A binder for this site on the stress-response A/B barrel domain-containing protein from Actinomycetes faces a mixed chemical problem. Nonpolar side chains lie among acidic and basic groups and exposed loop backbone, so covering the greasy patches risks cutting polar atoms off from water without giving them new partners.

The target sequence is: MSVLHNVLIRWAPETPAAHRDRARGIARGLAQRIVGIEWLVEGPSVSPEGLEDGFDYALSMSFTDEAARDNYLPHPAHQELVALFADGAIEKVVVYDLVA

The starting antibody Fv is: VH: EVQLVQSGAEVKKPGSSVKVSCKASGGTSGYYVISWVRQAPGQGLEWMGGIQNIGGATNYAQKFQGRVTITADESTSTAYMELSSLRSEDTAVYYCARRDVFETESLSWGQGTLVTVSS VL: NFMLTQPHSVSESPGKTVTISCTRSSGSDDFFSVYWYQQRPGSAPTTVIYRGSKRPSGVPDRFSGSIDSSSNSASLTISGLKTEDEADYYCQSYDSDSITLVFGGGTKLTVL

Here is the predicted structure of the unmutated complex.
Amino acid sequence: MSVLHNVLIRWAPETPAAHRDRARGIARGLAQRIVGIEWLVEGPSVSPEGLEDGFDYALSMSFTDEAARDNYLPHPAHQELVALFADGAIEKVVVYDLVA
Amino acid sequence: EVQLVQSGAEVKKPGSSVKVSCKASGGTSGYYVISWVRQAPGQGLEWMGGIQNIGGATNYAQKFQGRVTITADESTSTAYMELSSLRSEDTAVYYCARRDVFETESLSWGQGTLVTVSS
Amino acid sequence: NFMLTQPHSVSESPGKTVTISCTRSSGSDDFFSVYWYQQRPGSAPTTVIYRGSKRPSGVPDRFSGSIDSSSNSASLTISGLKTEDEADYYCQSYDSDSITLVFGGGTKLTVL
């Protein structure tokens, strides 16, 4: 059963646009570097409802199963992305996984 | 917030090993790193390495590569640092510190563990 | 793969203002995330500034931080100095390329 992994991010206001772009570049490349990602999308909200609560970036992906999702977490490509978040670039994150 | 409690002081002989523990209480689940930082008498803070709670990925300072092993037990919320082949220059206070990757205010330091290496 | 350089010591009189600098030797990214720690003798470090300019709860507002990315420099400023501010101060940043913490060499603040 596929696992949908959804990550909502509120950038810290101090985070430069270049730093955000670097993180997005790594995020867009994850599906090519990590086995078990079926699809991946990322980007800003396009919702007309205005209910983002300050979250201004989303990263969503589908894994073939729970094991693929579990192998993603420690994967070196994912760790590169986490490193760009760990230096104070992120004000808040929400992670929500569900079975599809 | 998170409280970090370290194991007690140790006296060791050169050539032996030491294993220091760091137990966390409180705090929220999430992505965090436990770092180990030491401070020799009269010296500054020196990062030794760290471990991520999810997946257990470790990274070590080049100076300590091959002598330091950092591990964690999620069931007890405890991280460990083991330093082998001890020398007198390893006499220091060893700190653990927790940094939550996505919650930048959650920076916590343990109380420190004095390790004395003497013949 | 960078170093953080701080002055070895600074001193100033009670009631005055002191600024402690922290300069990054190199870096491909903007310098924007710096932490400052206070350490009194015999004690563990405590955070006084995070993310360049933010204060944790309980830290007096006379502690302030700033970053000048164009000069690869960060500053800790302590106004209205008190004798209790006498301590060692460390800056710290991340090297996101190597996933390592980098500490400055530390600055001893003497309040005379």

The prefixes H: and L: mark the binder's heavy and light chains, target residues have no prefix, and numbering is sequential along each chain. All structures and effects on binding described here are computed predictions, with no laboratory measurement behind them. Each variant is built on the best design so far, the incumbent, and its changes are carried forward only if it is superior.

## Variant 1

What does H:T104W/L:F32Q/L:R51T do to the starting design?

The variant is predicted to bind far worse. In the incumbent, H:Thr104 rests on Gly88, L:Phe32 covers Thr15, Pro16, His19 and Ala89, and L:Arg51 touches Ala12 and Gly88 while pairing with Glu14. The variant cannot be placed reliably on the target, and the three effects cannot be separated.

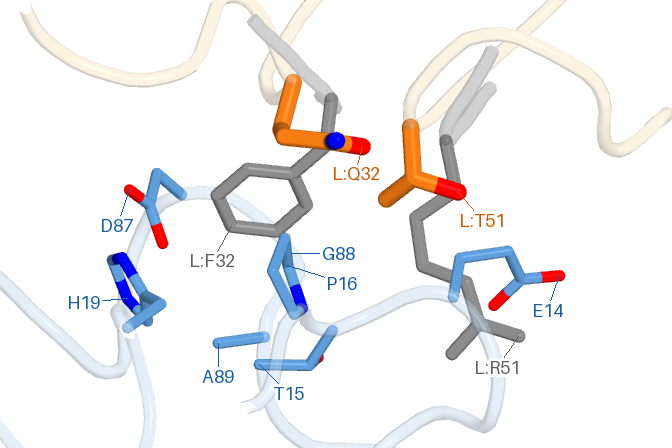
L:F32Q/L:R51T is laid onto the earlier pose near Glu14, Pro16, His19 and Gly88, with old side chains gray, new ones orange and target residues blue. In every panel, a dashed line is a polar contact in that particular model; the discussion ignores those that don't recur across predictions.

## Variant 2

Does removing a charge from CDR-L1 with L:D30N matter?

The score is essentially unchanged. L:Asn30 lies against Pro16 just as the similarly shaped aspartate does, which suggests that this contact does not need a negative charge.

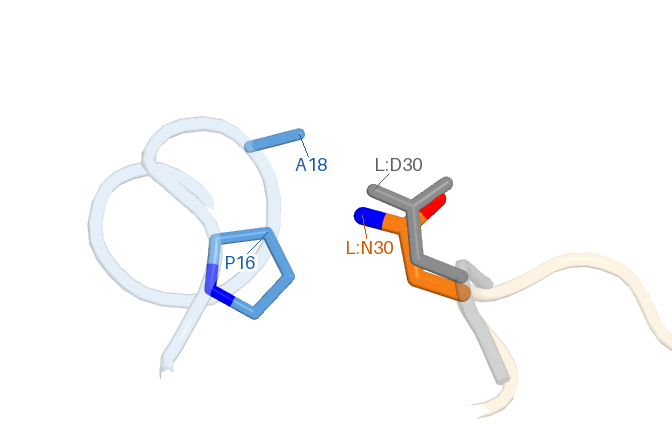
L:D30N is shown beside Pro16 and Ala18.

## Variant 3

What comes of adding a methyl group with L:S33T?

Predicted binding stays about the same. The serine's hydrogen bond to the Asp87 backbone gives way to threonine packing against that residue, while L:Asp30 leaves Pro16 and L:Ile99 leaves Ala83. These losses appear to be either minor or offset by the new packing.

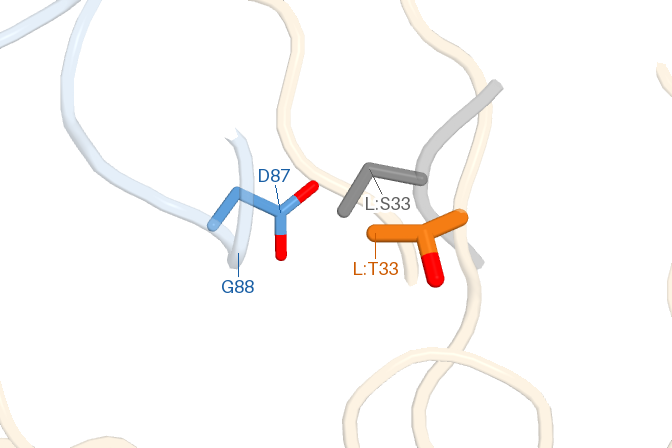
L:S33T is shown with Asp87 and Gly88.

## Variant 4

Can a nonpolar side chain serve in CDR-L2, as in L:R51L?

This variant is inferior by the score. Leucine preserves the contacts with Ala12 and Gly88 but cannot form the salt bridge to Glu14. That lost pairing is the likely cost, even though L:Lys54 gains a bridge to Glu91.

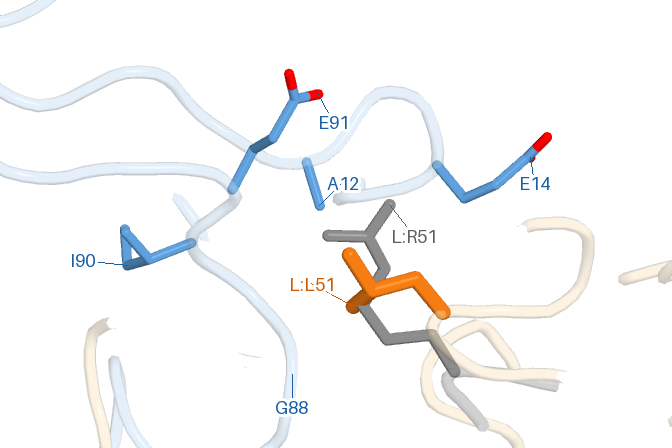
L:R51L appears among Ala12, Glu14, Gly88 and Glu91.

## Variant 5

How does the binder respond to the smaller side chains of H:V101A/H:F102N/L:Y94A?

It is predicted to bind about as well as before, though in a shifted pose. H:Val101 originally meets Val82, Phe85 and Ala86, whereas alanine only grazes the target. H:Asn102 trades the phenylalanine's contacts with Phe85, Ile90 and Val93 for Lys92 and a hydrogen bond to the Val93 backbone. L:Ala94 stays against Asp87 and bonds to it through its own backbone.

These new bonds may balance the losses, which include the links from H:Tyr31 to Leu73 and His78 and from L:Asp97 to Arg22. The starting design remains the incumbent.

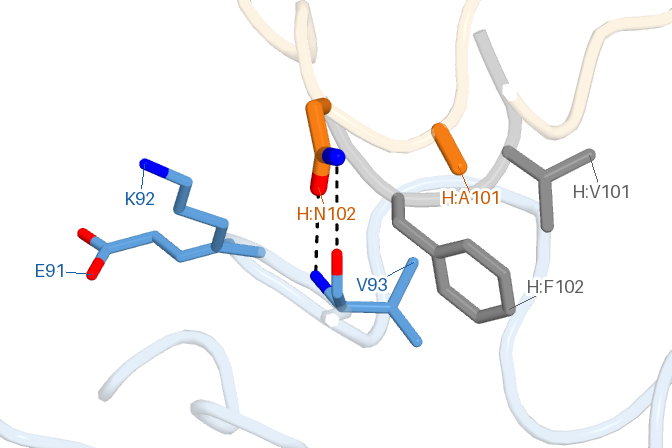
H:V101A/H:F102N is shown near Glu91, Lys92 and Val93, with the old binder laid onto the new pose.

## Variant 6

What happens when both CDR3 loops are altered by H:T104S/L:I99R?

The variant is predicted to bind better and becomes the incumbent. L:Arg99 keeps the isoleucine's contact with Ala83 and, being longer, also reaches Gln79. H:Ser104 only brushes Gly88, where threonine sits closer, and the unchanged H:Arg99 gains a salt bridge to Asp87. The added contacts plausibly explain the gain, but neither change can be credited alone.

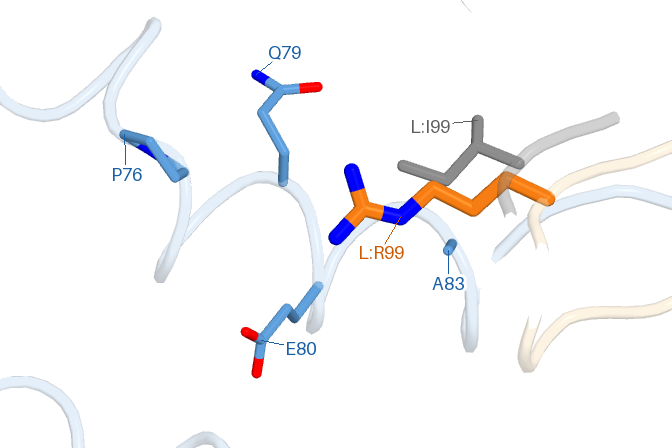
L:I99R is shown alongside Pro76, Gln79, Glu80 and Ala83.

## Variant 7

What if one phenylalanine grows and another shrinks, in H:F102W/L:F32T?

By the score, the result is far inferior. The incumbent sets H:Phe102 against Phe85, Ile90 and Val93, and L:Phe32 against the patch around Pro16 and His19. No dependable pose emerges for the variant, perhaps because two aromatic anchors are disturbed at once.

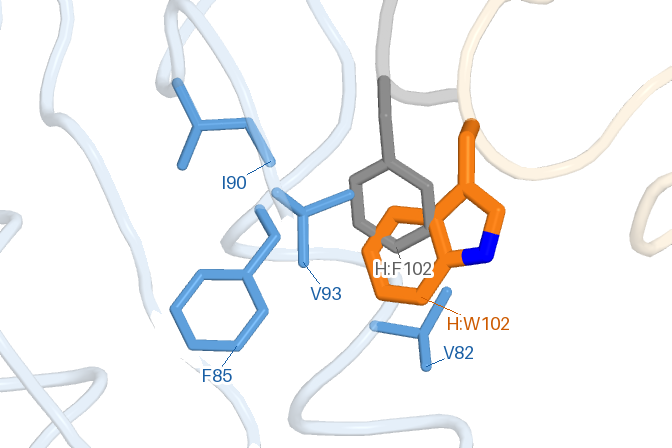
H:F102W is drawn with Val82, Phe85, Ile90 and Val93.

## Variant 8

How does an acid fare in CDR-H3, with H:V101D?

There is little change in predicted binding, and the incumbent stays. Valine touches Val82 and Ala86, while aspartate finds no lasting partner. Elsewhere, H:Ala57 gains Gln79 and H:Tyr31 loses His78. The valine side chain therefore seems dispensable in this design.

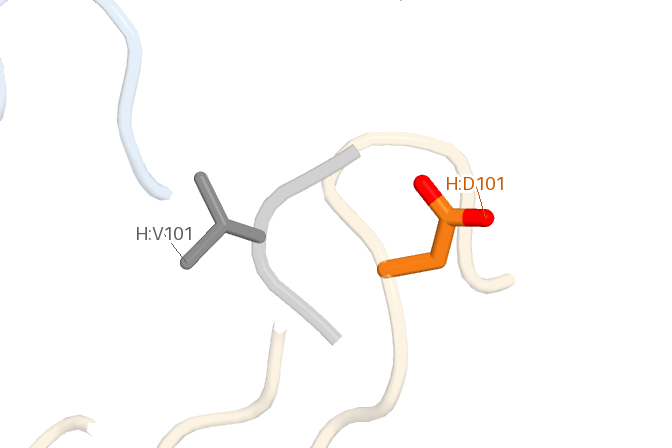
H:V101D is shown with the old binder laid onto the new pose and no target residue close enough to draw.

## Variant 9

What follows from making CDR-L3 more hydrophobic with L:Y94F/L:S96L/L:R99L?

Binding is predicted to be worse. L:Leu96 settles against His19 and Leu84, which serine only skims, but L:Phe94 loses Ala86 and L:Leu99 loses Gln79. L:Arg51 also leaves Ala12, while the H:Ile54 backbone gains a hydrogen bond to Gln79. The losses seem to outweigh the gains, with no single change identifiable as the cause.

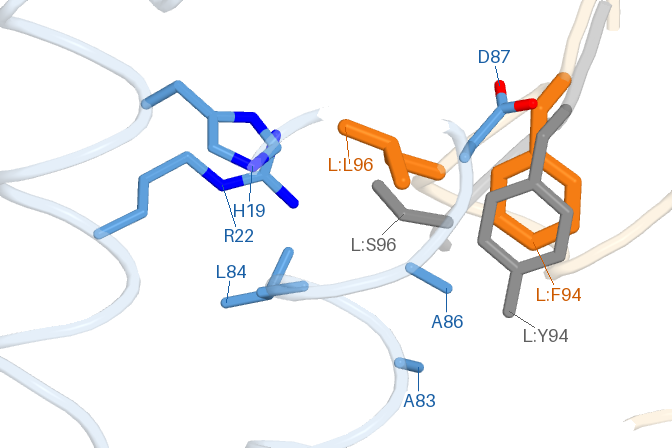
L:Y94F/L:S96L appears near His19, Arg22, Leu84, Ala86 and Asp87.

## Variant 10

Where does H:R99Y/H:F102L/L:D97L leave the design?

It comes out far inferior by the score. The changes remove the charges behind two salt bridges, H:Arg99 to Asp87 and L:Asp97 to Arg22, along with the ring that meets Phe85, Ile90 and Val93. Any of these could matter, and the variant's position is too uncertain to reveal new contacts.

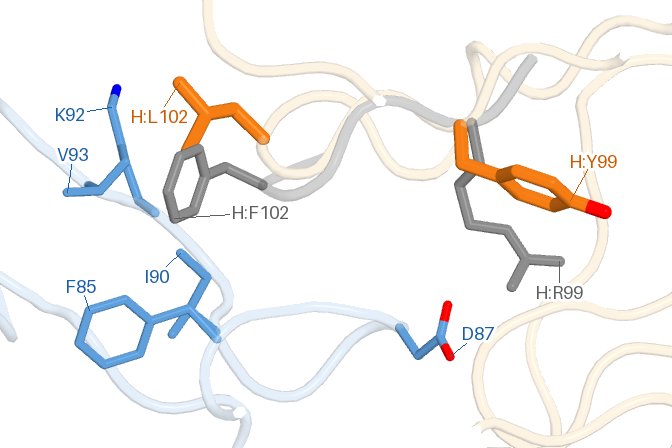
H:R99Y/H:F102L is shown with Phe85, Asp87, Ile90 and Val93.

## Variant 11

What is the effect of H:Q52I/H:I54D/L:S96L, which spans CDR-H2 and CDR-L3?

The prediction is for much worse binding. H:Gln52 and L:Ser96 make only glancing contacts in the incumbent, while H:Ile54 leans on Leu73. A carboxylate beside that leucine could be costly, but the variant yields no trustworthy pose against which to check the idea.

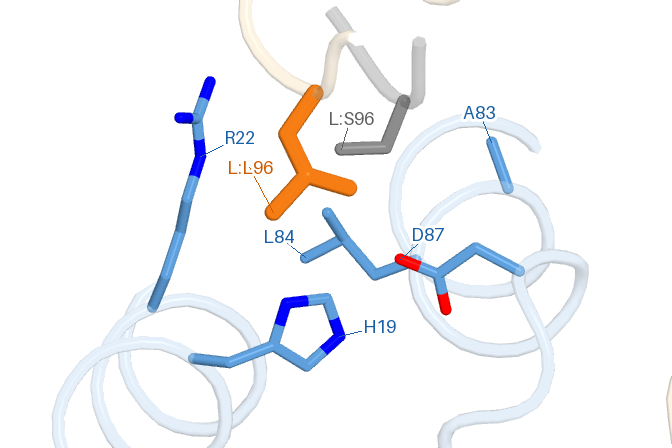
L:S96L is drawn among His19, Arg22, Ala83, Leu84 and Asp87.

## Variant 12

How do the glutamate and proline of H:I54E/H:F102P perform?

Together they are inferior by the score. H:Glu54 hardly reaches Leu73, and H:Pro102 meets Lys92 instead of Phe85, Ile90 and Val93. H:Val101 also loses Ala86. New contacts, including a hydrogen bond from H:Glu103 to the Gly88 backbone, apparently fail to repay the lost nonpolar packing.

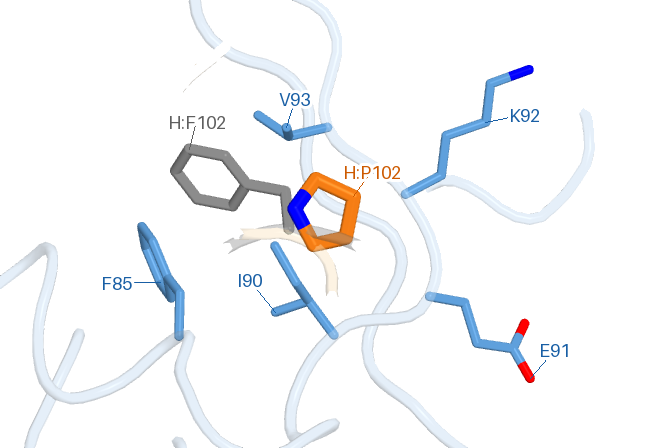
H:F102P is shown near Phe85, Ile90, Lys92 and Val93.

## Variant 13

What does L:F32S do on its own?

This single change is predicted to make binding far worse. The incumbent's ring spans Glu14, Thr15, Pro16, His19 and Ala89, and with serine the complex has no reliable arrangement. A small polar group probably cannot cover so broad a patch, which also fits the results of the variants carrying glutamine or threonine here.

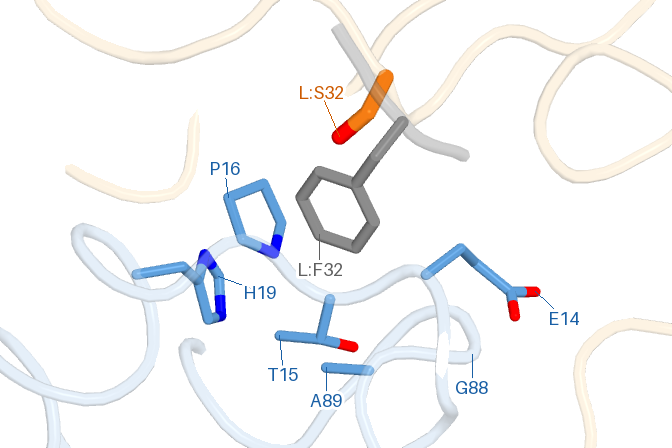
L:F32S appears with Glu14, Thr15, Pro16, His19 and Ala89.

## Variant 14

Does the added positive charge of H:R99K/H:E105R/L:P56K make a difference?

The variant is superior by the score, and all three changes are carried forward. H:Lys99 maintains the arginine's salt bridge to Asp87, while the other two positions have no persistent contact before or after. The contacts do not explain the gain, although longer-range attraction to the target's acidic groups is one possibility.

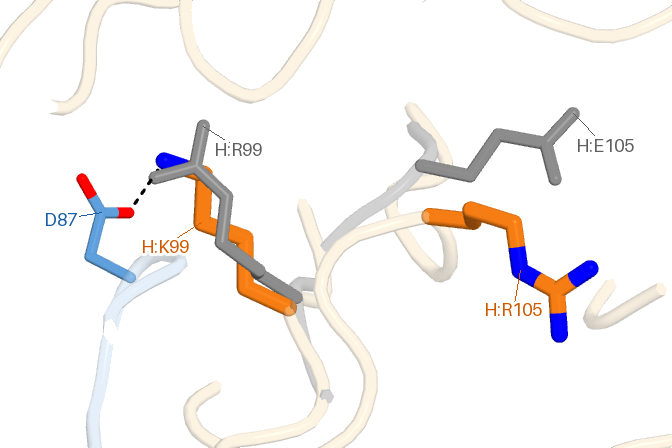
H:R99K/H:E105R is shown with Asp87.

## Variant 15

What happens when L:S96P puts a proline into CDR-L3?

The design is predicted to bind better and takes over as incumbent. Serine only skims His19, Arg22, Ala83 and Leu84, whereas proline sits against Ala83 and Leu84. Its compact nonpolar ring may suit that pair while also restraining the loop.

Other loops adjust too. H:Val101 leaves Val82 and forms a backbone-to-backbone hydrogen bond with Asp87, and L:Phe31 replaces L:Phe32 on Thr15 and Pro16, so part of the benefit may be indirect.

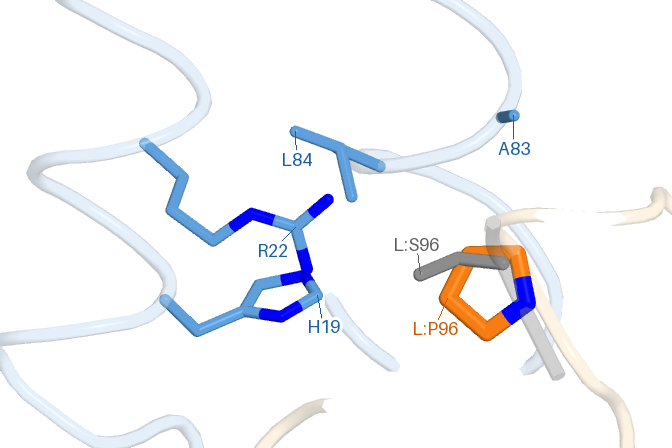
L:S96P is drawn beside His19, Arg22, Ala83 and Leu84.

## Variant 16

Can an aromatic ring move one place along CDR-L1, through L:D30F/L:F31S?

The move proves inferior by the score. L:Phe30 meets His19, Arg22 and Leu84 in place of the aspartate's contact with Pro16. L:Ser31 keeps Thr15 and bonds to His19 through its backbone, but gives up the ring's coverage of Pro16, Gly88 and Ala89. Where the ring sits thus appears to matter.

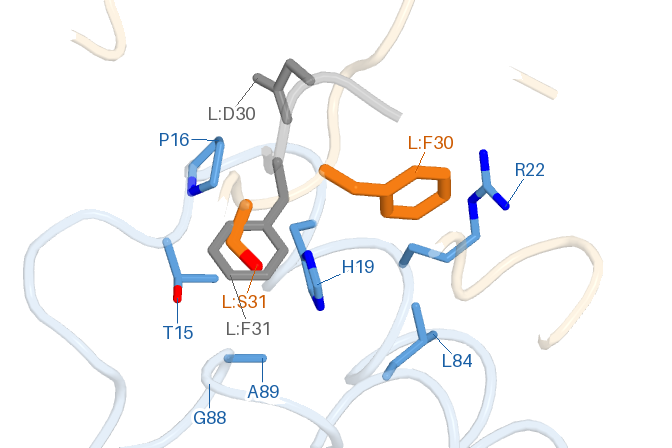
L:D30F/L:F31S is shown around Thr15, Pro16, His19, Arg22 and Leu84.

## Variant 17

How does H:F102W fare as the only change?

It is predicted to bind worse. Tryptophan retains Phe85, Ile90 and Val93 but lacks the phenylalanine's present contact with Val82, and the neighbouring backbone bond between H:Val101 and Asp87 disappears. The larger ring may push CDR-H3 out of its preferred fit.

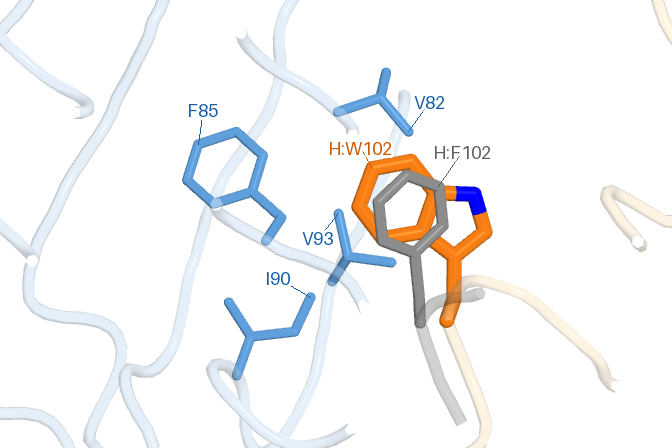
H:F102W appears next to Val82, Phe85, Ile90 and Val93.

## Variant 18

What do the two threonines of H:S104T/L:P96T bring?

The variant is far inferior by the score. H:Thr104 regains closer contact with Gly88, and L:Thr96 keeps Leu84 and hydrogen-bonds to Arg22 but loses Ala83. The H:Val101 backbone bond to Asp87 vanishes, and L:Phe32 takes Thr15 and Pro16 back from L:Phe31. This undoes much of the rearrangement that accompanies proline, though the size of the drop cannot be assigned to either change alone.

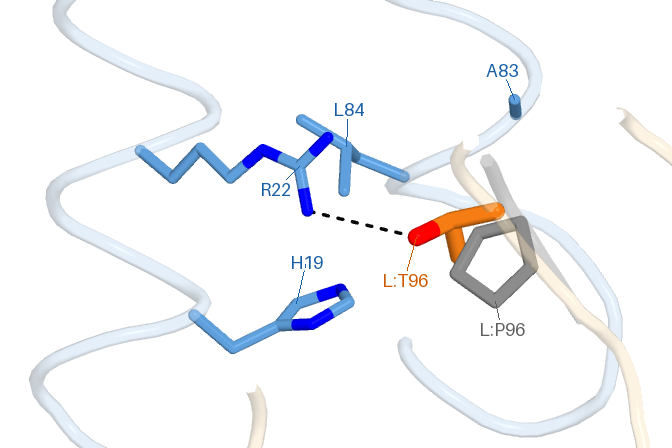
L:P96T is shown with His19, Arg22, Ala83 and Leu84.

## What this target wants

The best design is variant 15, which carries H:R99K/H:T104S/H:E105R/L:P56K/L:S96P/L:I99R. It is predicted to bind far better than the start, and its interface is modelled with confidence.

Its sequence is: VH: EVQLVQSGAEVKKPGSSVKVSCKASGGTSGYYVISWVRQAPGQGLEWMGGIQNIGGATNYAQKFQGRVTITADESTSTAYMELSSLRSEDTAVYYCARKDVFESRSLSWGQGTLVTVSS VL: NFMLTQPHSVSESPGKTVTISCTRSSGSDDFFSVYWYQQRPGSAPTTVIYRGSKRKSGVPDRFSGSIDSSSNSASLTISGLKTEDEADYYCQSYDPDSRTLVFGGGTKLTVL

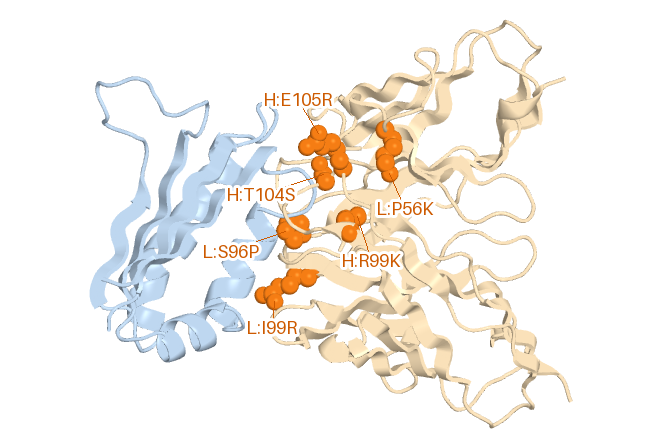
The whole final complex is shown with the target pale blue, the binder pale orange and the side chains that differ from the start as orange spheres.

The predictions favor aromatic cover on two patches. CDR-L1 supplies a phenylalanine over Thr15, Pro16, His19 and Ala89, first L:Phe32 and finally L:Phe31, so both are worth keeping. H:Phe102 covers Val82, Phe85, Ile90 and Val93, where it is preferred to tryptophan, although a shifted pose with asparagine and two other changes holds level. Smaller contacts complete the packing, with compact L:Pro96 on Ala83 and Leu84, long L:Arg99 along Gln79 and Ala83, and nonpolar H:Ile54 on Leu73.

Around these, the favored designs match the target's charges. L:Arg51 pairs with Glu14 and Glu91, a basic side chain at H:99 pairs with Asp87, and L:Asp29 and L:Asp97 pair with Arg22. Asp87 also bonds to the backbone of H:Val101, whose side chain seems replaceable in earlier designs. Conservative changes at L:30 and L:33 make little predicted difference.

The predictions argue against replacing the CDR-L1 rings with small polar groups, removing the charge at L:51 or enlarging H:Phe102. Combined changes that strip salt bridges, put an acid at H:54 or remove L:Pro96 are also disfavored, though the share of each individual change is less certain.